The target is a HAD family phosphatase from Bifidobacterium.

Target sequence: MRSDVLAALNDSPADITDVVFGWYGVMVERLPRLVLEGQYPSGVIDMVLDTDDIWGFDYYDAMLECGWSEERVLADYEQHHGPAVAWVLRVYLERRRLALHAVMPGMGAMLCDLRSRRIRMWALANAAAVDYDMALEQFPELGALSGSIVSARERLRMPDPVLMHRAEERFGRLGLDVSRTLYVDTDTRSVEVARQAGWRGVVFQDAGQLRRELALDWRPFYRASEGPSLQSCL

Starting binder: MSRRLSRRERLRRFLRRNPAYRRRFYRELIAAFNALAAEVRRLLGDNFSREGFNLLMDALYNELERKAIRENEPDL

In silico complex, binder last:
Amino acid sequence: MRSDVLAALNDSPADITDVVFGWYGVMVERLPRLVLEGQYPSGVIDMVLDTDDIWGFDYYDAMLECGWSEERVLADYEQHHGPAVAWVLRVYLERRRLALHAVMPGMGAMLCDLRSRRIRMWALANAAAVDYDMALEQFPELGALSGSIVSARERLRMPDPVLMHRAEERFGRLGLDVSRTLYVDTDTRSVEVARQAGWRGVVFQDAGQLRRELALDWRPFYRASEGPSLQSCL
Amino acid sequence: MSRRLSRRERLRRFLRRNPAYRRRFYRELIAAFNALAAEVRRLLGDNFSREGFNLLMDALYNELERKAIRENEPDL
Repeated sequence: MRSDVLAALNDSPADITDVVFGWYGVMVERLPRLVLEGQYPSGVIDMVLDTDDIWGFDYYDAMLECGWSEERVLADYEQHHGPAVAWVLRVYLERRRLALHAVMPGMGAMLCDLRSRRIRMWALANAAAVDYDMALEQFPELGALSGSIVSARERLRMPDPVLMHRAEERFGRLGLDVSRTLYVDTDTRSVEVARQAGWRGVVFQDAGQLRRELALDWRPFYRASEGPSLQSCL
Repeated sequence: MSRRLSRRERLRRFLRRNPAYRRRFYRELIAAFNALAAEVRRLLGDNFSREGFNLLMDALYNELERKAIRENEPDL
């Protein structure tokens, strides 16, 4: 009986007190190709970034996000591809800040608007620890986050449900109520894991779509001093 | 008709459509680049510039690209 009421509250966007954001493609636009452009021919970059290579860039990027050291990644990569191509990956890692292109379109304004509504914001980030810290240094808007969990520091990545449970515990100790929290990620499996753990989840497409999911009115003529245009007793 | 794709662009499309050939082409690139690295190390030790090595990789890539274009001209 009481669980039915809590489920109805969880489905209401007006009752959201917290948002937990995924990282790349939600908050930060990451473009690994930019790191190597100008250094190598585009065909060499195509080879290094080939998604069909089971021992390729995507695999080792995931291992960095699980907490592997750069030294371990480079050594293992070299075993599969040899020293010359491992050199290209070393150049990438030395220049990795260049992959952090921007805060995703509209998400800077989103952070401001959520903050002004006293909605707390958190990150559950699949990221290497160095890259997460670089993003916070490079994009001051991210200072609006109340806290974070970074996959590399946990040695686990979403969609692993253990990481979702750690987020619930750790953010919960800081006051996050899962029943009033929206989880936002581009990865449908991660959103499904969150939903199975009792979170309300949204598969992210863009900031405009997220505003509609949060029932935020993004209109140029809205006057904040007049309060919400929608009735708050909904 | 009114617009022609470059041979490089046609090769890239061919590689996307032909995963087995693409993997073989990339193995050839990897082997060639590693042979180049071994020779540079033999001749210069660690006393070479990154820019210089990258220029040699570029030249070697261009030769292998031309070979691949020639080998697959009818299908490009």

All structures and outcomes here are computed predictions, and none has been tested in an experiment.

For the binder's N54R variant, binding to the target probably improves a great deal. In helix 3, N54 hydrogen bonds to the target's Y40 and rests against it. Arginine gives up that bond but stays against Y40, while also contacting the target's Q39 and hydrogen bonding to its backbone. The longer side chain seems better able to reach along this loop. This variant becomes the reference, the design that later mutations are added to and compared with.

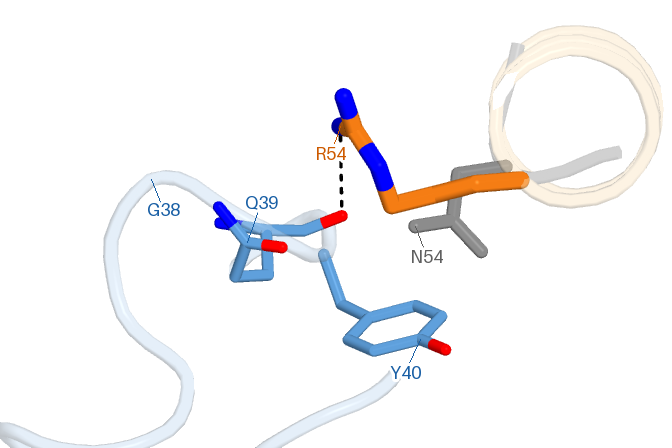
N54R beside the target's G38, Q39 and Y40, with the old side chain in gray, the new one in orange and target residues in blue. Throughout, dashed lines are the polar contacts of just the one model drawn; only those that persist from model to model count as bonds in the text.

With A37G in place, the target is predicted to be engaged far less well than by the reference. A37, in helix 2, only grazes the target's A84. Glycine loses that touch, although the binder's F53 gains contact with the target's W87. Such small changes hardly explain the drop, which may instead reflect glycine's tendency to destabilize a helix.

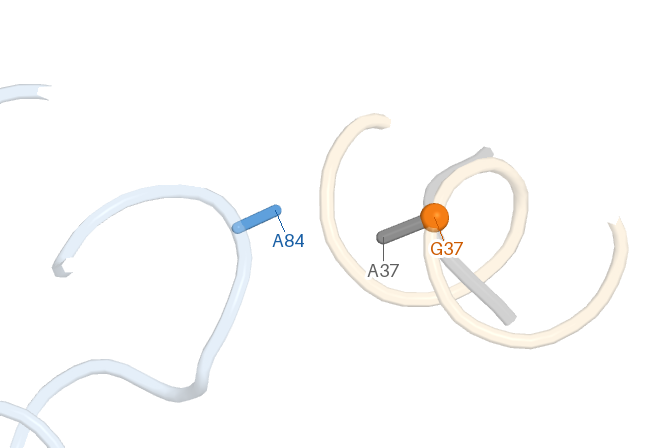
A37G with the target's A84.

With L29M, N34S and R50K, predicted binding comes out much weaker than for the reference. In helix 2, M29 keeps the target's M47 and adds V44, but the binder's I30 loses the target's V85. N34 hydrogen bonds to the target backbone at H81 and A84, whereas the shorter serine merely brushes that stretch. In helix 3, K50 stays against the target's W87 without arginine's salt bridge to E94. The lost polar bonds are plausible causes, though no mutation is tested separately.

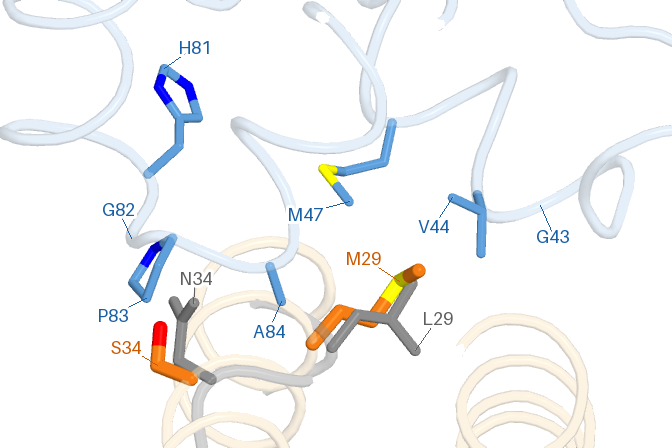
N34S and L29M with the target's G43, V44, M47, H81, G82, P83 and A84.

The computed binding call for R12E, M57L and Y61Q is a large loss. Reversing the charge at position 12, in helix 1, removes a salt bridge to the target's D46, along with an awkward approach to its R33. In helix 3, L57 keeps the target's Y40 and adds P41, while Q61 holds P41 but loses the tyrosine's contacts with G43 and V44. The binder shifts, and its R22 trades the target's D50 and D52 for D46, so the blame is hard to place.

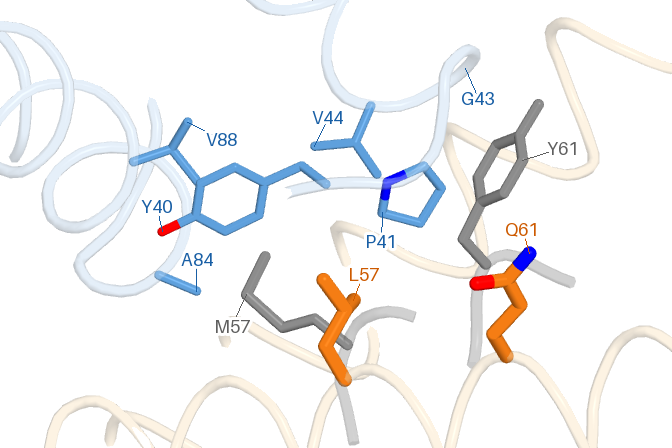
M57L and Y61Q with the target's Y40, P41, G43, V44, A84 and V88.

According to the prediction, P19L makes the binder far worse at holding the target. P19, in helix 2, scarcely reaches the target's D52, and leucine settles against it. More contact need not help: a greasy side chain is a poor partner for a charged carboxylate, and the proline may also help shape the start of the helix.

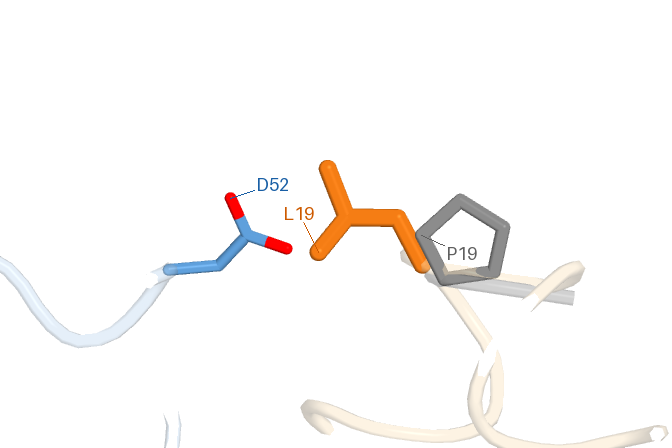
P19L with the target's D52.

For the R41K variant, binding probably persists about unchanged. Neither side chain makes lasting contact with the target from this helix 2 position, and the positive charge is preserved. The reference still carries only N54R.

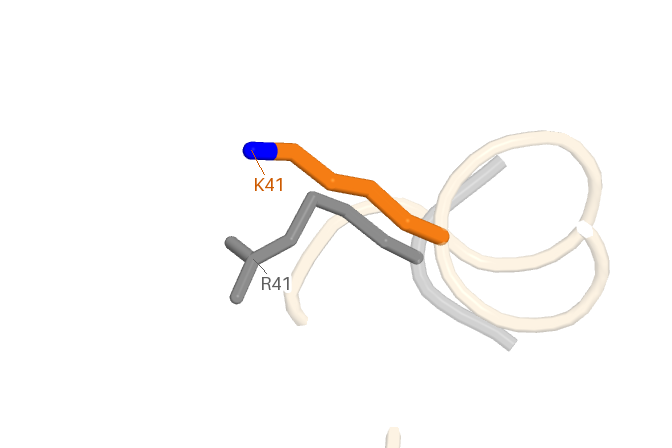
R41K, with no target residue near enough to be drawn.

With P19K, N34W and Y61Q in place, the modelled binder engages the target much less well than the reference does. K19 forms salt bridges to the target's D50 and D52. W34 lies against the target's A84 and W87 but lacks asparagine's backbone hydrogen bonds, and Q61 retains only a glancing touch on the target's P41. The binder sits in a different pose altogether, and the new salt bridges apparently cannot make up for what is lost.

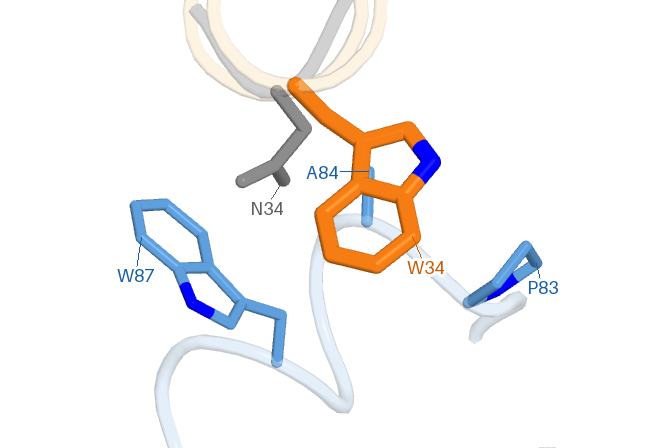
N34W with the target's P83, A84 and W87, the old binder overlaid on the new pose.

With Y26I, I30V and M57R, computed binding comes out far weaker than for the reference. In the reference, Y26 lies against the target's M47 and D50, I30 against its M47, H81 and V85, and M57 against its Y40. The variant cannot be placed reliably on the target, so there are no new contacts to interpret. Shrinking the side chains around M47 could be responsible, as could the added charge.

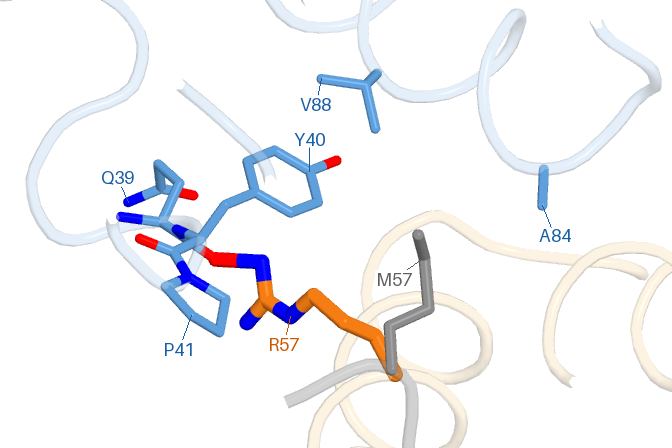
M57R with the target's Q39, Y40, P41, A84 and V88.

The predicted binding call for Y61W is a large loss. The binder's Y61 covers the target's P41, G43 and V44, and with tryptophan there, no trustworthy pose emerges. An aromatic ring alone is evidently not enough, and the bulkier indole may not fit this patch.

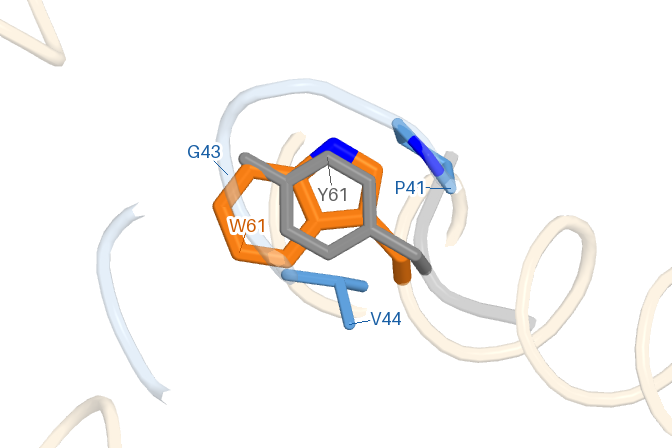
Y61W with the target's P41, G43 and V44.

According to the prediction, I30V, F33L and Y61F leave the binder much worse at holding the target. V30 keeps the target's M47 and V85 but loses H81. Position 33, in helix 2, leaves the target's V44 and M47 for A84, and F61 keeps only the target's P41. The pose shifts, with the binder's R22 replacing R12 as the partner of the target's D46. Each mutation is conservative, but trimming all these side chains together may spoil a close fit.

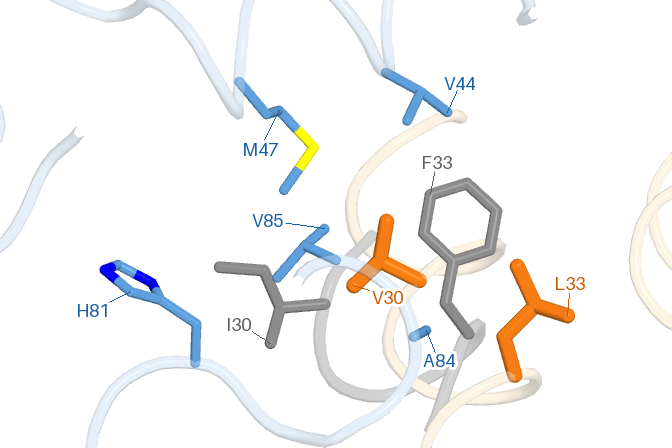
I30V and F33L with the target's V44, M47, H81, A84 and V85.

For the variant with R16E, I30T and M57Q, binding probably deteriorates sharply. Position 16, in helix 1, has no stable target contact before or after. T30 keeps only the target's V85, and both it and the binder's F33 lose the target's M47. Q57 leaves the target's Y40 to hydrogen bond with the backbone of A84. Thinner packing or an indirect effect of the charge reversal could contribute, but this variant cannot tell them apart.

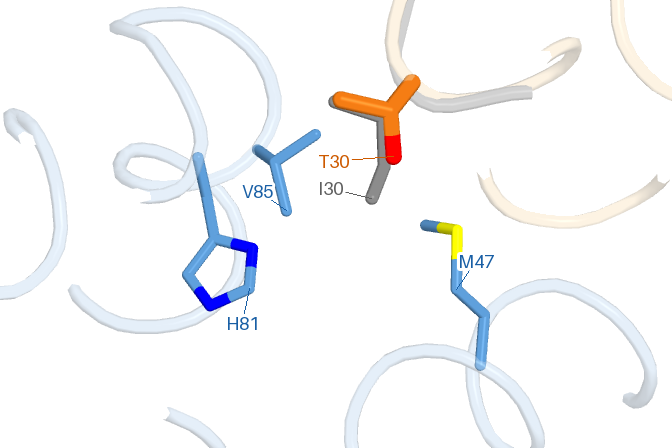
I30T with the target's M47, H81 and V85.

With L29V, R41K and D58V in place, the target is predicted to be engaged better than by the reference. V29 keeps leucine's contact with the target's M47, and K41 stays clear of the interface. In helix 3, V58 meets the target's P41 just as aspartate does, but a nonpolar side chain plausibly suits the proline ring better. Elsewhere, the binder's R12, F53 and M57 gain the target's S42, W87 and A84 respectively, while I30 loses the target's H81 and F53 its A84. Since R41K alone changes little, the gain likely comes from one or both valines. This variant becomes the reference, and all three mutations carry forward.

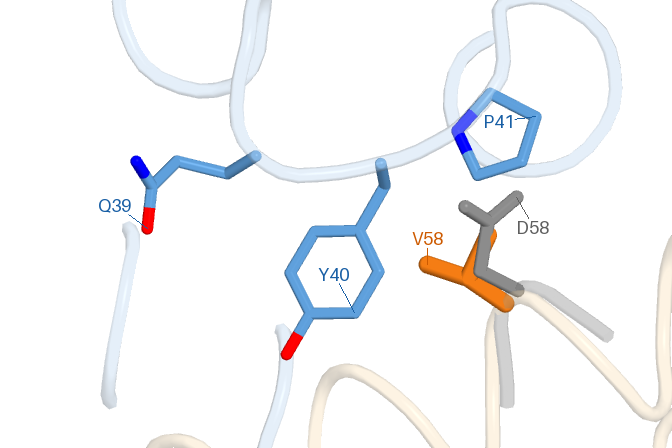
D58V with the target's Q39, Y40 and P41.

With M57Q, N72V and E73A, predicted binding comes out about equal to the new reference. Where M57 simply rests on the target's A84, glutamine hydrogen bonds to that residue's backbone and to the target's Y40. The binder's F33 loses the target's M47 and gains V85, among other small rearrangements, so gains and losses may cancel. Positions 72 and 73, far along helix 3, stay off the target. The reference is kept.

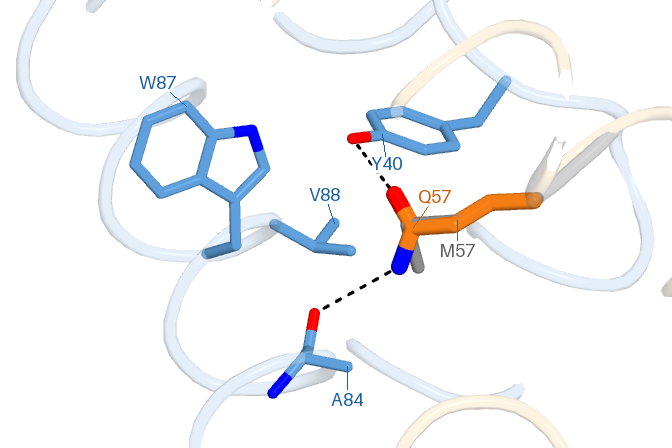
M57Q with the target's Y40, A84, W87 and V88.

The computed binding call for I30T alone is essentially no change. Threonine keeps the target's V85 and gives up M47, while the binder's M57 picks up the target's Y40. Both I30T and M57Q thus appear tolerable, which casts suspicion on R16E, or on the combination, in their earlier loss. The reference has changed since then, however, so that inference is tentative. I30T is not carried forward.

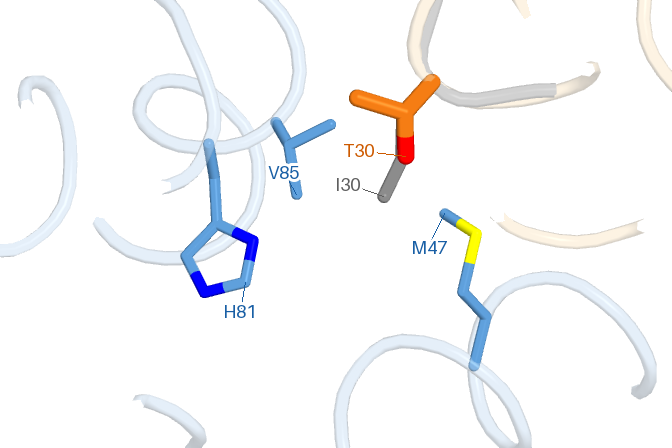
I30T beside the target's M47, H81 and V85.

According to the prediction, F48Y, R50E and M57Q make the binder neither noticeably better nor worse at holding the target. Position 48, in a loop, has no persistent target contact with either ring. E50 stays against the target's W87 and swaps the salt bridge with E94 for one with the target's R90, which may be why the charge reversal is tolerated. Q57 again hydrogen bonds to the target's Y40 and the backbone of A84, and the binder's F33 again loses the target's M47. The reference stands.

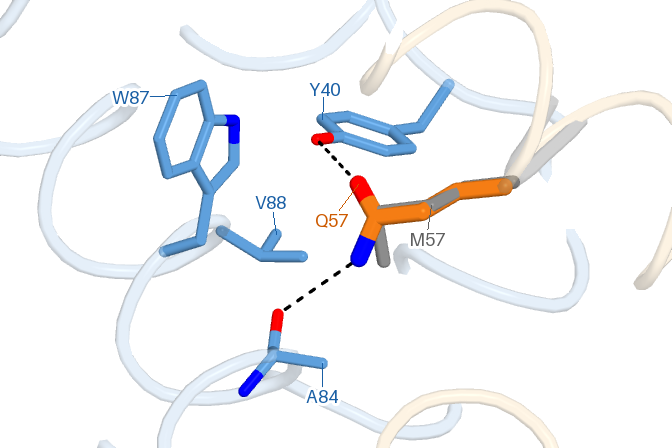
M57Q beside the target's Y40, A84, W87 and V88.

The best design overall carries L29V, R41K, N54R and D58V. It is predicted to bind far better than the starting binder, and its interface is modelled with confidence.

Final binder: MSRRLSRRERLRRFLRRNPAYRRRFYREVIAAFNALAAEVKRLLGDNFSREGFRLLMVALYNELERKAIRENEPDL

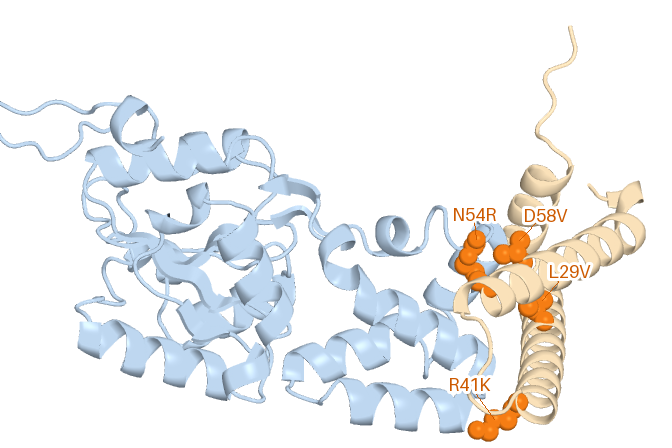
The whole final complex, with the target in pale blue, the binder in pale orange and side chains that differ from the start as orange spheres.

The predictions favor a binder that lays helices 2 and 3 over a largely nonpolar patch and surrounds it with polar bonds. On helix 2, Y26, V29, I30 and F33 gather around the target's M47, with F33 also reaching V44 and I30 reaching V85. Aromatic rings at 26 and 33 and compact branched side chains at 29 and 30 serve well, and threonine is tolerated at 30. Asparagine at 34 bonds to the target backbone at H81 and A84, and alanine is much preferred to glycine at 37.

On helix 3, the predictions favor a long hydrogen bond donor, arginine, at 54 for the target's Q39 and Y40, and tyrosine at 61 for its P41, G43 and V44. The best design also sets a small nonpolar valine at 58 against the target's P41. Position 57 appears to accept methionine or glutamine. F53 and position 50 lean on the target's W87, and either arginine or glutamate at 50 finds a salt bridge. Elsewhere, the binder's positive R12 and R22 pair with the target's D46 and D52.

The clearest mutations to avoid are A37G, P19L and Y61W, each predicted to be very costly on its own. Replacing N34, reversing the charge of R12 or R16, or shrinking several of the binder's central side chains at once also looks risky, although that evidence comes only from combined mutations.